Changes to a minibinder against a tail fiber assembly protein

The target is a tail fiber assembly protein from Enterobacteriaceae.

Target sequence: MNNAAAVLDQNGIAITAGDITVYNYDAENREYLSATVEYLAYGVGIPAHSCIDAPPEKRPGFAVCRDTDQNIWKYVPDHRGETVYSTENGNAVQITQPGDYPPDTTVKQPATIYDVWDGETWVTDAGRQHAAELEAAGAHPESIPRPSSQPRINSPRKSGNLFAG

Starting binder sequence: MLEELRELLQSEEWERKIEELAERLGEDPKDVRRYIQAYILYKLGFVSEEVVEKVGRRVAPEHREAIRRLAEEMLREFRERLRRQ

Computed backbone of the complex, before any changes:
Amino acid sequence: MNNAAAVLDQNGIAITAGDITVYNYDAENREYLSATVEYLAYGVGIPAHSCIDAPPEKRPGFAVCRDTDQNIWKYVPDHRGETVYSTENGNAVQITQPGDYPPDTTVKQPATIYDVWDGETWVTDAGRQHAAELEAAGAHPESIPRPSSQPRINSPRKSGNLFAG
Amino acid sequence: MLEELRELLQSEEWERKIEELAERLGEDPKDVRRYIQAYILYKLGFVSEEVVEKVGRRVAPEHREAIRRLAEEMLREFRERLRRQ
């Protein structure tokens, strides 16, 4: 059953009741989801998280998202499926949302668990690497002062960061 | 009558009540407002129950009764305003 088309004023409020196609986007990441036909009564606007202008065609490497400030569709970089690394701890981070790379991450993989991010690249903390090599060779007999027959083991961190690689 | 309803629906009092309810329910005020307006129009005989059901799909089913209760309050105020004319 077809209703008459809705007509909107310049503020997006229906001045003729009826049906209208809207283009819905996600409430959180604002990515385009679907087109639906919605009924508008006189004096109402379109649903939340929707607009009346159609999205552009999909492009490889991009998601189509509704820009908050300009209220238009924009192509947003889509890095989902890529792996990046936290500059704070070197851990891999999975990208699950469209948009620029997450803050405090890099595409550069640390070479060792002792690498520290310097703002541009990973630099191996040779002191920590050397200390770990000495512990592996058994050069730190006092690492745990307890008598327990439990092998267990280790020393304080100066930077306070944990590194993985 | 529709002009008077539109004016009431745009009043600060009704906007505040809609926003407060939407926040309490975790719903968007636009979707709450659309449902209230469709419900009032249905009760006044301007739209069918099917229209109310379609508009209501934008809000969670468990929230619809609370929204309808606010709509009934607004409908009572609208009818009172018509009497005072």

All structures here are computed models of the binder with its target, and every binding outcome is predicted from them rather than measured.

Mutant 1. K54A leaves predicted affinity about the same as that of the starting binder, which is the baseline until a mutant improves on it. Lys54, in binder helix 4, has no persistent contact with the target, and neither does alanine. The long, charged side chain appears dispensable here, but removing it gains nothing, so the change is not kept.

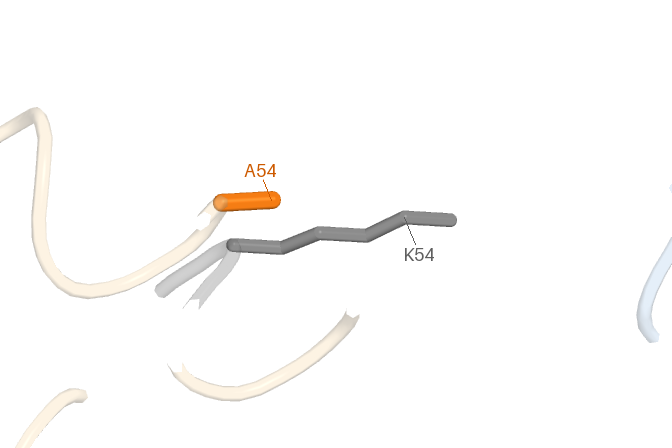
K54A, with no target residue near enough to draw; in the close-ups, old side chains are gray, new ones orange and target residues blue. Here and below, any dashes link polar atoms that lie close in one sampled model; a bond that most other predictions lack is treated as absent in the text.

Mutant 2. R58L is about as good a predicted binder as the baseline. Arg58, in helix 4, hydrogen bonds to target Asn24 and Thr36, forms a salt bridge with Glu38 and rests against Pro47. Leucine can make none of those polar interactions, and the binder adopts a different pose, with Leu58 against target Asp118. The tie therefore compares different binding arrangements and does not show that the original site can do without arginine. Arg58 stays.

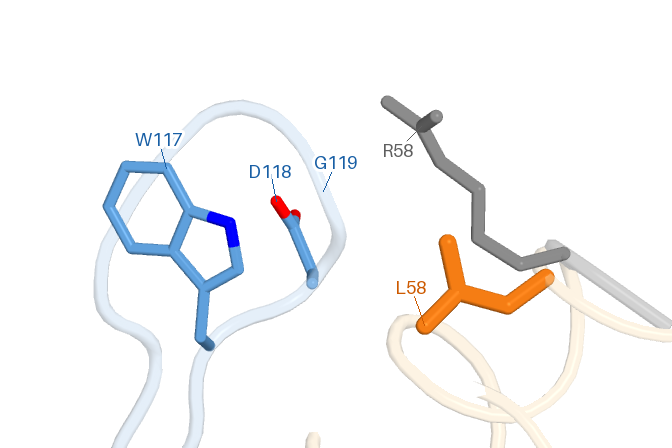
R58L near target Trp117, Asp118 and Gly119, with the old binder superimposed on the new pose.

Mutant 3. V55F is a much poorer predicted binder. Val55, also in helix 4, only grazes target Tyr39. With phenylalanine, the complex cannot be modeled with confidence, so there are no new contacts to read. The large ring may crowd the target or disturb the binder's own helices. The baseline stands.

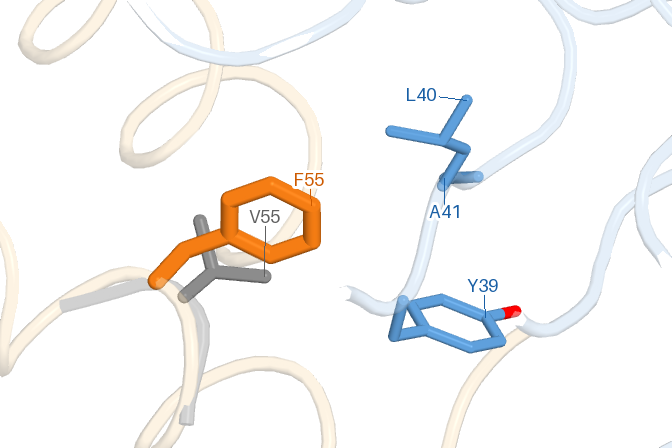
V55F placed on the baseline pose, beside target Tyr39, Leu40 and Ala41.

Mutant 4. With R34E, predicted affinity is far lower. Arg34, in helix 3, hydrogen bonds to the backbone of target Tyr39 and lies against Pro47. Glutamate is shorter, cannot donate a hydrogen bond to a backbone carbonyl, and would bring negative charge near target Glu38. Any of these could explain why no reliable pose emerges. Arg34 is retained.

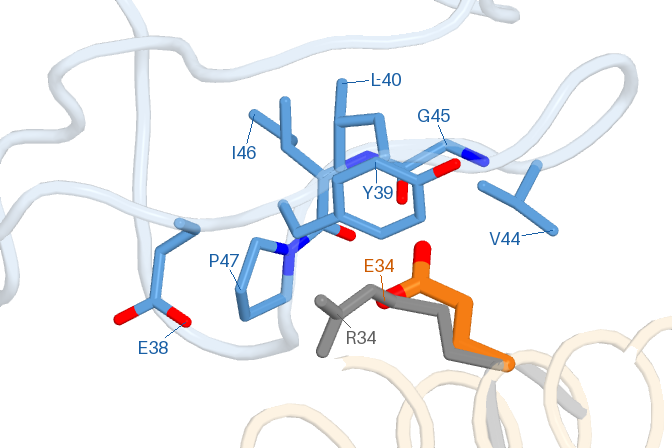
R34E placed on the baseline pose, with target Glu38 to Leu40 and Val44 to Pro47.

Mutant 5. K30R+R58M also gives much lower predicted affinity. In the baseline, Lys30 of helix 3 leans on target Ala48, while Arg58 engages Asn24, Thr36, Glu38 and Pro47. The mutant has no dependable pose. Arginine at 30 keeps the charge but has a broader tip, and methionine at 58 gives up the polar network. Since R58L loses that network without a predicted penalty, albeit in another pose, the blame cannot simply go to position 58. Neither change is kept.

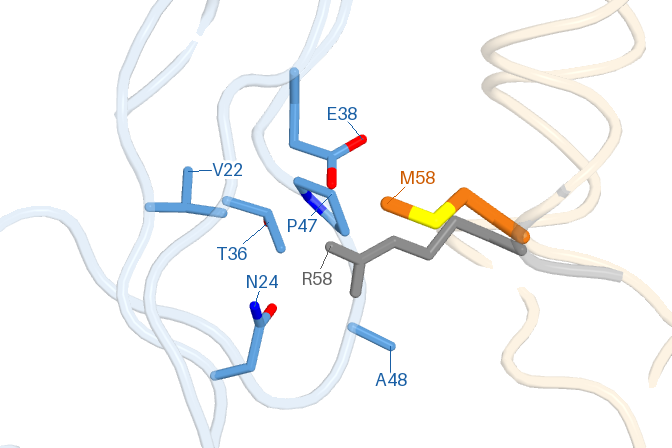
R58M placed on the baseline pose, near target Asn24, Thr36, Glu38 and Pro47.

Mutant 6. Q37P is a better predicted binder. Gln37, in helix 3, just brushes target Val44, whereas proline sits against Ala41. Its compact, nonpolar ring may suit this small hydrophobic patch better than a flexible amide does. Proline also tends to bend a helix, which could reposition its neighbors, and Arg34 does lose its hydrogen bond to the target's Tyr39 backbone. The gain comes despite that loss, and this mutant becomes the baseline.

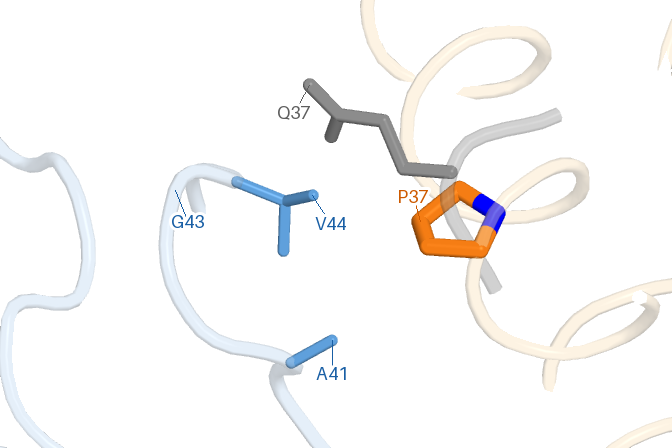
Q37P beside target Ala41, Gly43 and Val44.

Mutant 7. For L41Q, predicted affinity is much higher. Leu41, a turn further along helix 3, makes only glancing contact with target Tyr39 and Ala41. Glutamine hydrogen bonds to the backbone of target Tyr42, and the pose shifts. Binder Leu2 now meets Tyr42 and Lys30 extends its contact to Ile46 and Pro47, while Pro37 leaves Ala41. An exposed loop backbone offers polar groups that leucine cannot satisfy, so the new amide plausibly anchors a better fit along the whole loop. The baseline now carries Q37P+L41Q.

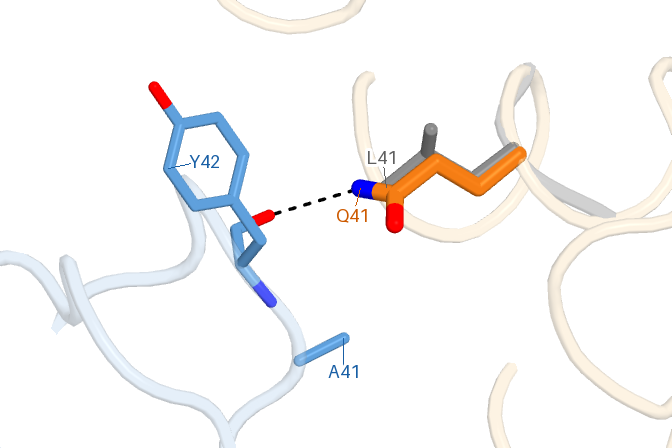
L41Q with target Ala41 and Tyr42, the old binder superimposed on the new pose.

Mutant 8. V51I is a poorer predicted binder. Both valine and isoleucine at this helix 4 position lie against target Tyr39, but in the mutant, binder Val55 loses contact with target Val44. The extra carbon may push the helix slightly outward without adding useful contact. Val51 stays.

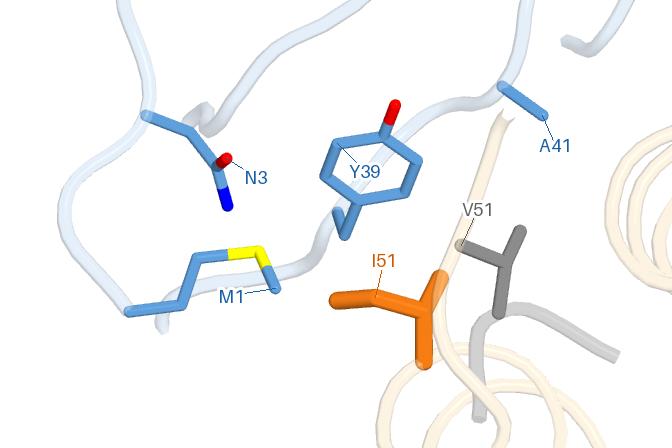
V51I with target Met1, Asn3, Tyr39 and Ala41.

Mutant 9. Predicted affinity is far lower with E3A+D31K. Glu3, in helix 1, has only marginal contact with target Tyr42. Asp31, in helix 3, sits against target Ala48 and hydrogen bonds to its backbone. No trustworthy pose is found for the mutant. Lysine cannot accept a hydrogen bond from a backbone NH as aspartate can, making D31K the likelier cause, though the changes are not tested separately. Both are dropped.

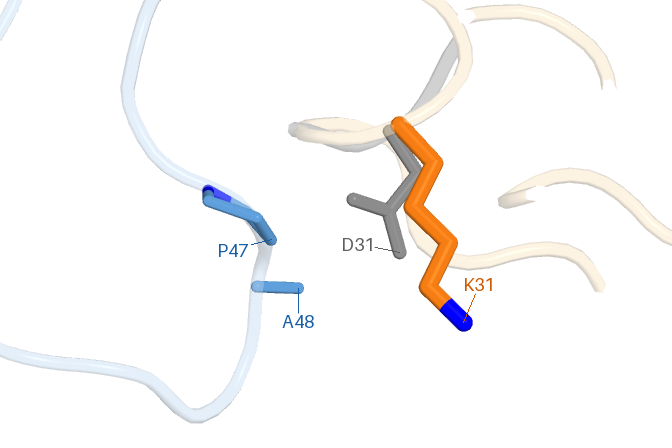
D31K placed on the baseline pose, next to target Pro47 and Ala48.

Mutant 10. E3I+V51I is a far poorer predicted binder. Ile3 skims target Tyr42 as lightly as Glu3 does, and Ile51 remains against Tyr39. Binder Arg6 gains contact with target Ile13, while Val55 again parts from Val44. The drop exceeds that of V51I alone, suggesting that E3I adds a cost on this background, but the contacts do not show why. The baseline is unchanged.

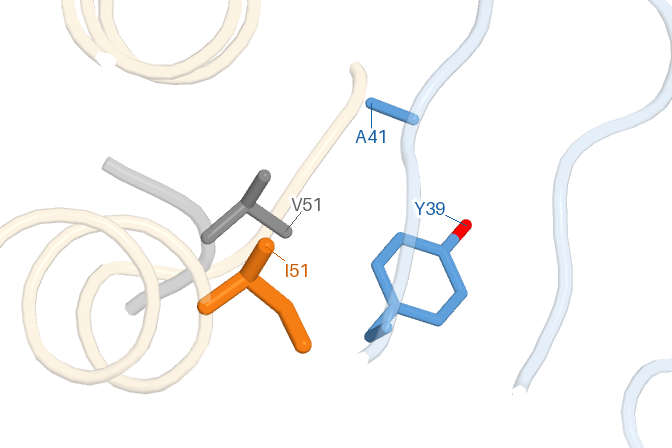
V51I, from the double mutant, beside target Tyr39 and Ala41.

Mutant 11. K30L gives much lower predicted affinity. Lys30 stretches across target Ile46, Pro47 and Ala48, but leucine reaches only Ala48, and the contact between binder Val55 and target Val44 disappears too. Lysine's long, unbranched chain seems to cover this nonpolar stretch better than a shorter, branched one, even though leucine is more hydrophobic. Lys30 is kept.

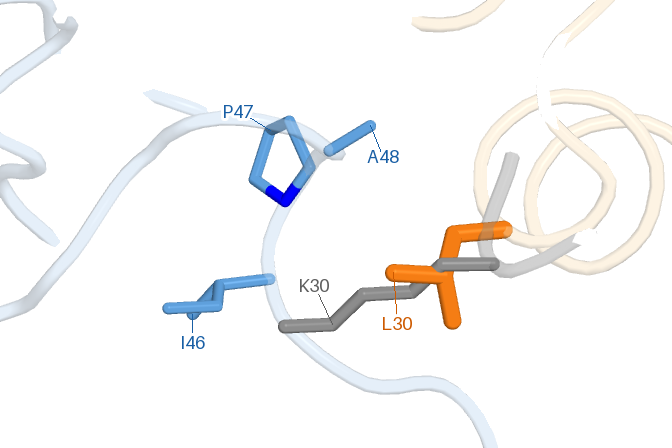
K30L alongside target Ile46, Pro47 and Ala48.

Mutant 12. V47N is a much poorer predicted binder. Val47, in the loop between helices 3 and 4, lightly touches target Ala41. The mutant takes a different pose, in which Asn47 hydrogen bonds to target Thr124 and to the backbones of Tyr114 and Asp125. These bonds belong to another site and do not strengthen the existing interface. Valine may help to shape the binder's loop or preserve a nonpolar edge, and it stays.

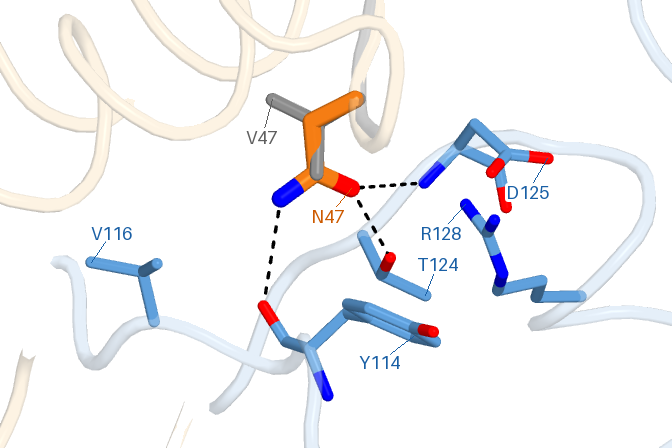
V47N near target Tyr114, Thr124 and Asp125, with the old binder superimposed on the new pose.

Mutant 13. With D31G+V47S, predicted affinity is again far lower. Glycine removes the side chain that bonds to target Ala48 and may loosen helix 3, while serine puts a polar group where Val47 grazes target Ala41. The pose is too uncertain to interpret. Both positions have also fared badly in earlier mutants, so either change could be responsible, and neither is carried forward.

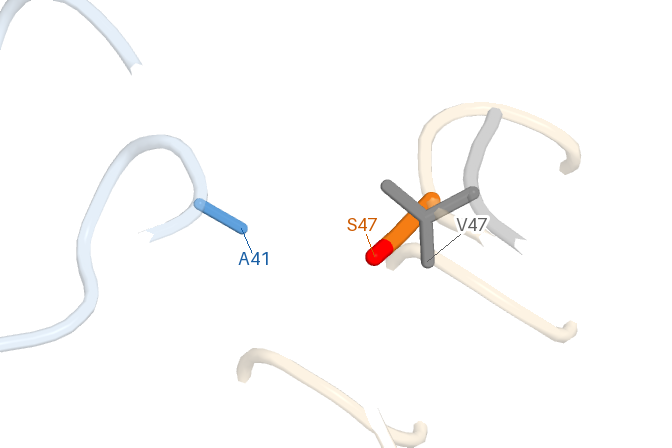
V47S placed on the baseline pose, near target Ala41.

Mutant 14. A38T+K54A is a better predicted binder. Ala38, in helix 3, is at the fringe of target Val44, and threonine makes light contact with both Val44 and Ala41. Lys54, which in this baseline brushes target Tyr39, gives way to an alanine with no lasting contact. Threonine may fill a small gap, but the contacts explain little. K54A was neutral only on the starting binder, so A38T cannot take sole credit. Binder Val55 loses target Val44 here too, so that loss alone is unlikely to explain mutants 8, 10 and 11. Both changes enter the baseline.

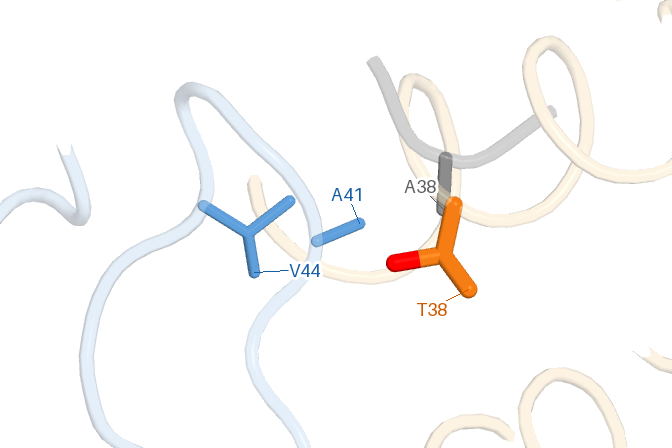
A38T beside target Ala41 and Val44.

Mutant 15. E3W+R58Y is a far poorer predicted binder. Tryptophan adds bulk where Glu3 skims target Tyr42. Tyrosine replaces the arginine that engages target Asn24, Thr36, Glu38 and Pro47, and cannot reproduce its salt bridge. The model settles on no convincing pose, and the effects of the two rings cannot be separated. The baseline stands.

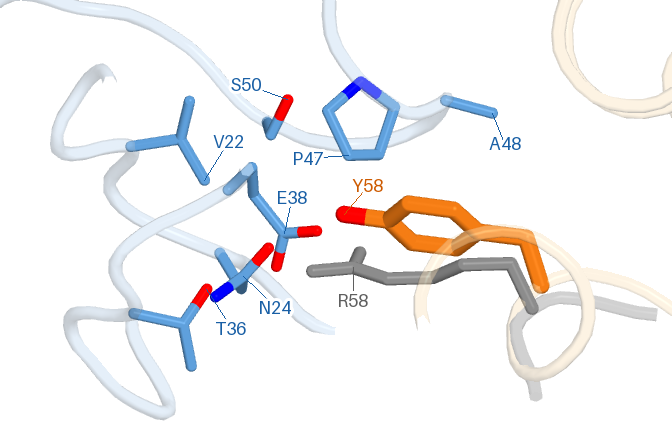
R58Y placed on the baseline pose, near target Asn24, Thr36, Glu38 and Pro47.

The best design is mutant 14, carrying Q37P+A38T+L41Q+K54A. Its predicted affinity is far higher than that of the starting binder, and its interface is modeled with confidence.

Final binder sequence: MLEELRELLQSEEWERKIEELAERLGEDPKDVRRYIPTYIQYKLGFVSEEVVEAVGRRVAPEHREAIRRLAEEMLREFRERLRRQ

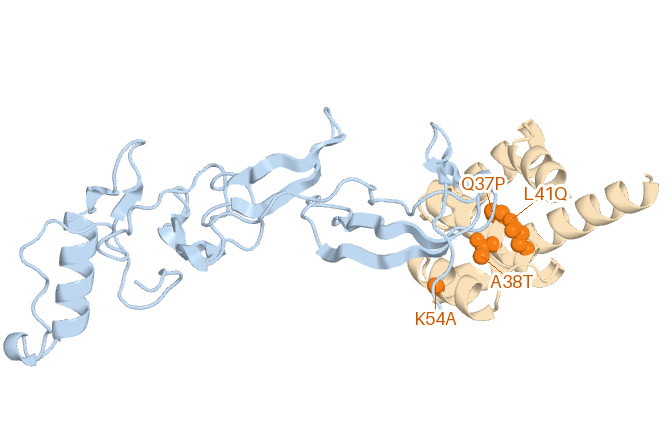
The final complex, with the target pale blue, the binder pale orange and the changed side chains as orange spheres.

The predictions favor a binder that follows the target loop from Ala41 to Ala48, pairing hydrogen bonds to its backbone with close nonpolar contact. Binder helix 3 carries most of this. It wants glutamine at 41 for the Tyr42 backbone, aspartate at 31 for the Ala48 backbone, and arginine at 34, which in the final model spans Val44 to Pro47 and bonds to the Gly45 backbone. Lysine at 30 covers Ile46 to Ala48, and compact proline at 37 meets Val44. Threonine at 38 is favored in combination with alanine at 54.

On the flanks, binder Val51 suits target Tyr39, and Arg58 complements target Asn24, Thr36 and Glu38. Binder Leu2 and Arg6 contact target Tyr42, Arg6 also touches Ile13 and forms a salt bridge with Asp9, and binder Asp28 borders Ala48, although these three binder positions are untested.

The predictions disfavor enlarging Val51 or Val55, making Val47 polar, reversing the charge at 34 and replacing Lys30 with leucine. Replacing Glu3 or Asp31 also looks unfavorable, though that evidence comes only from double mutants.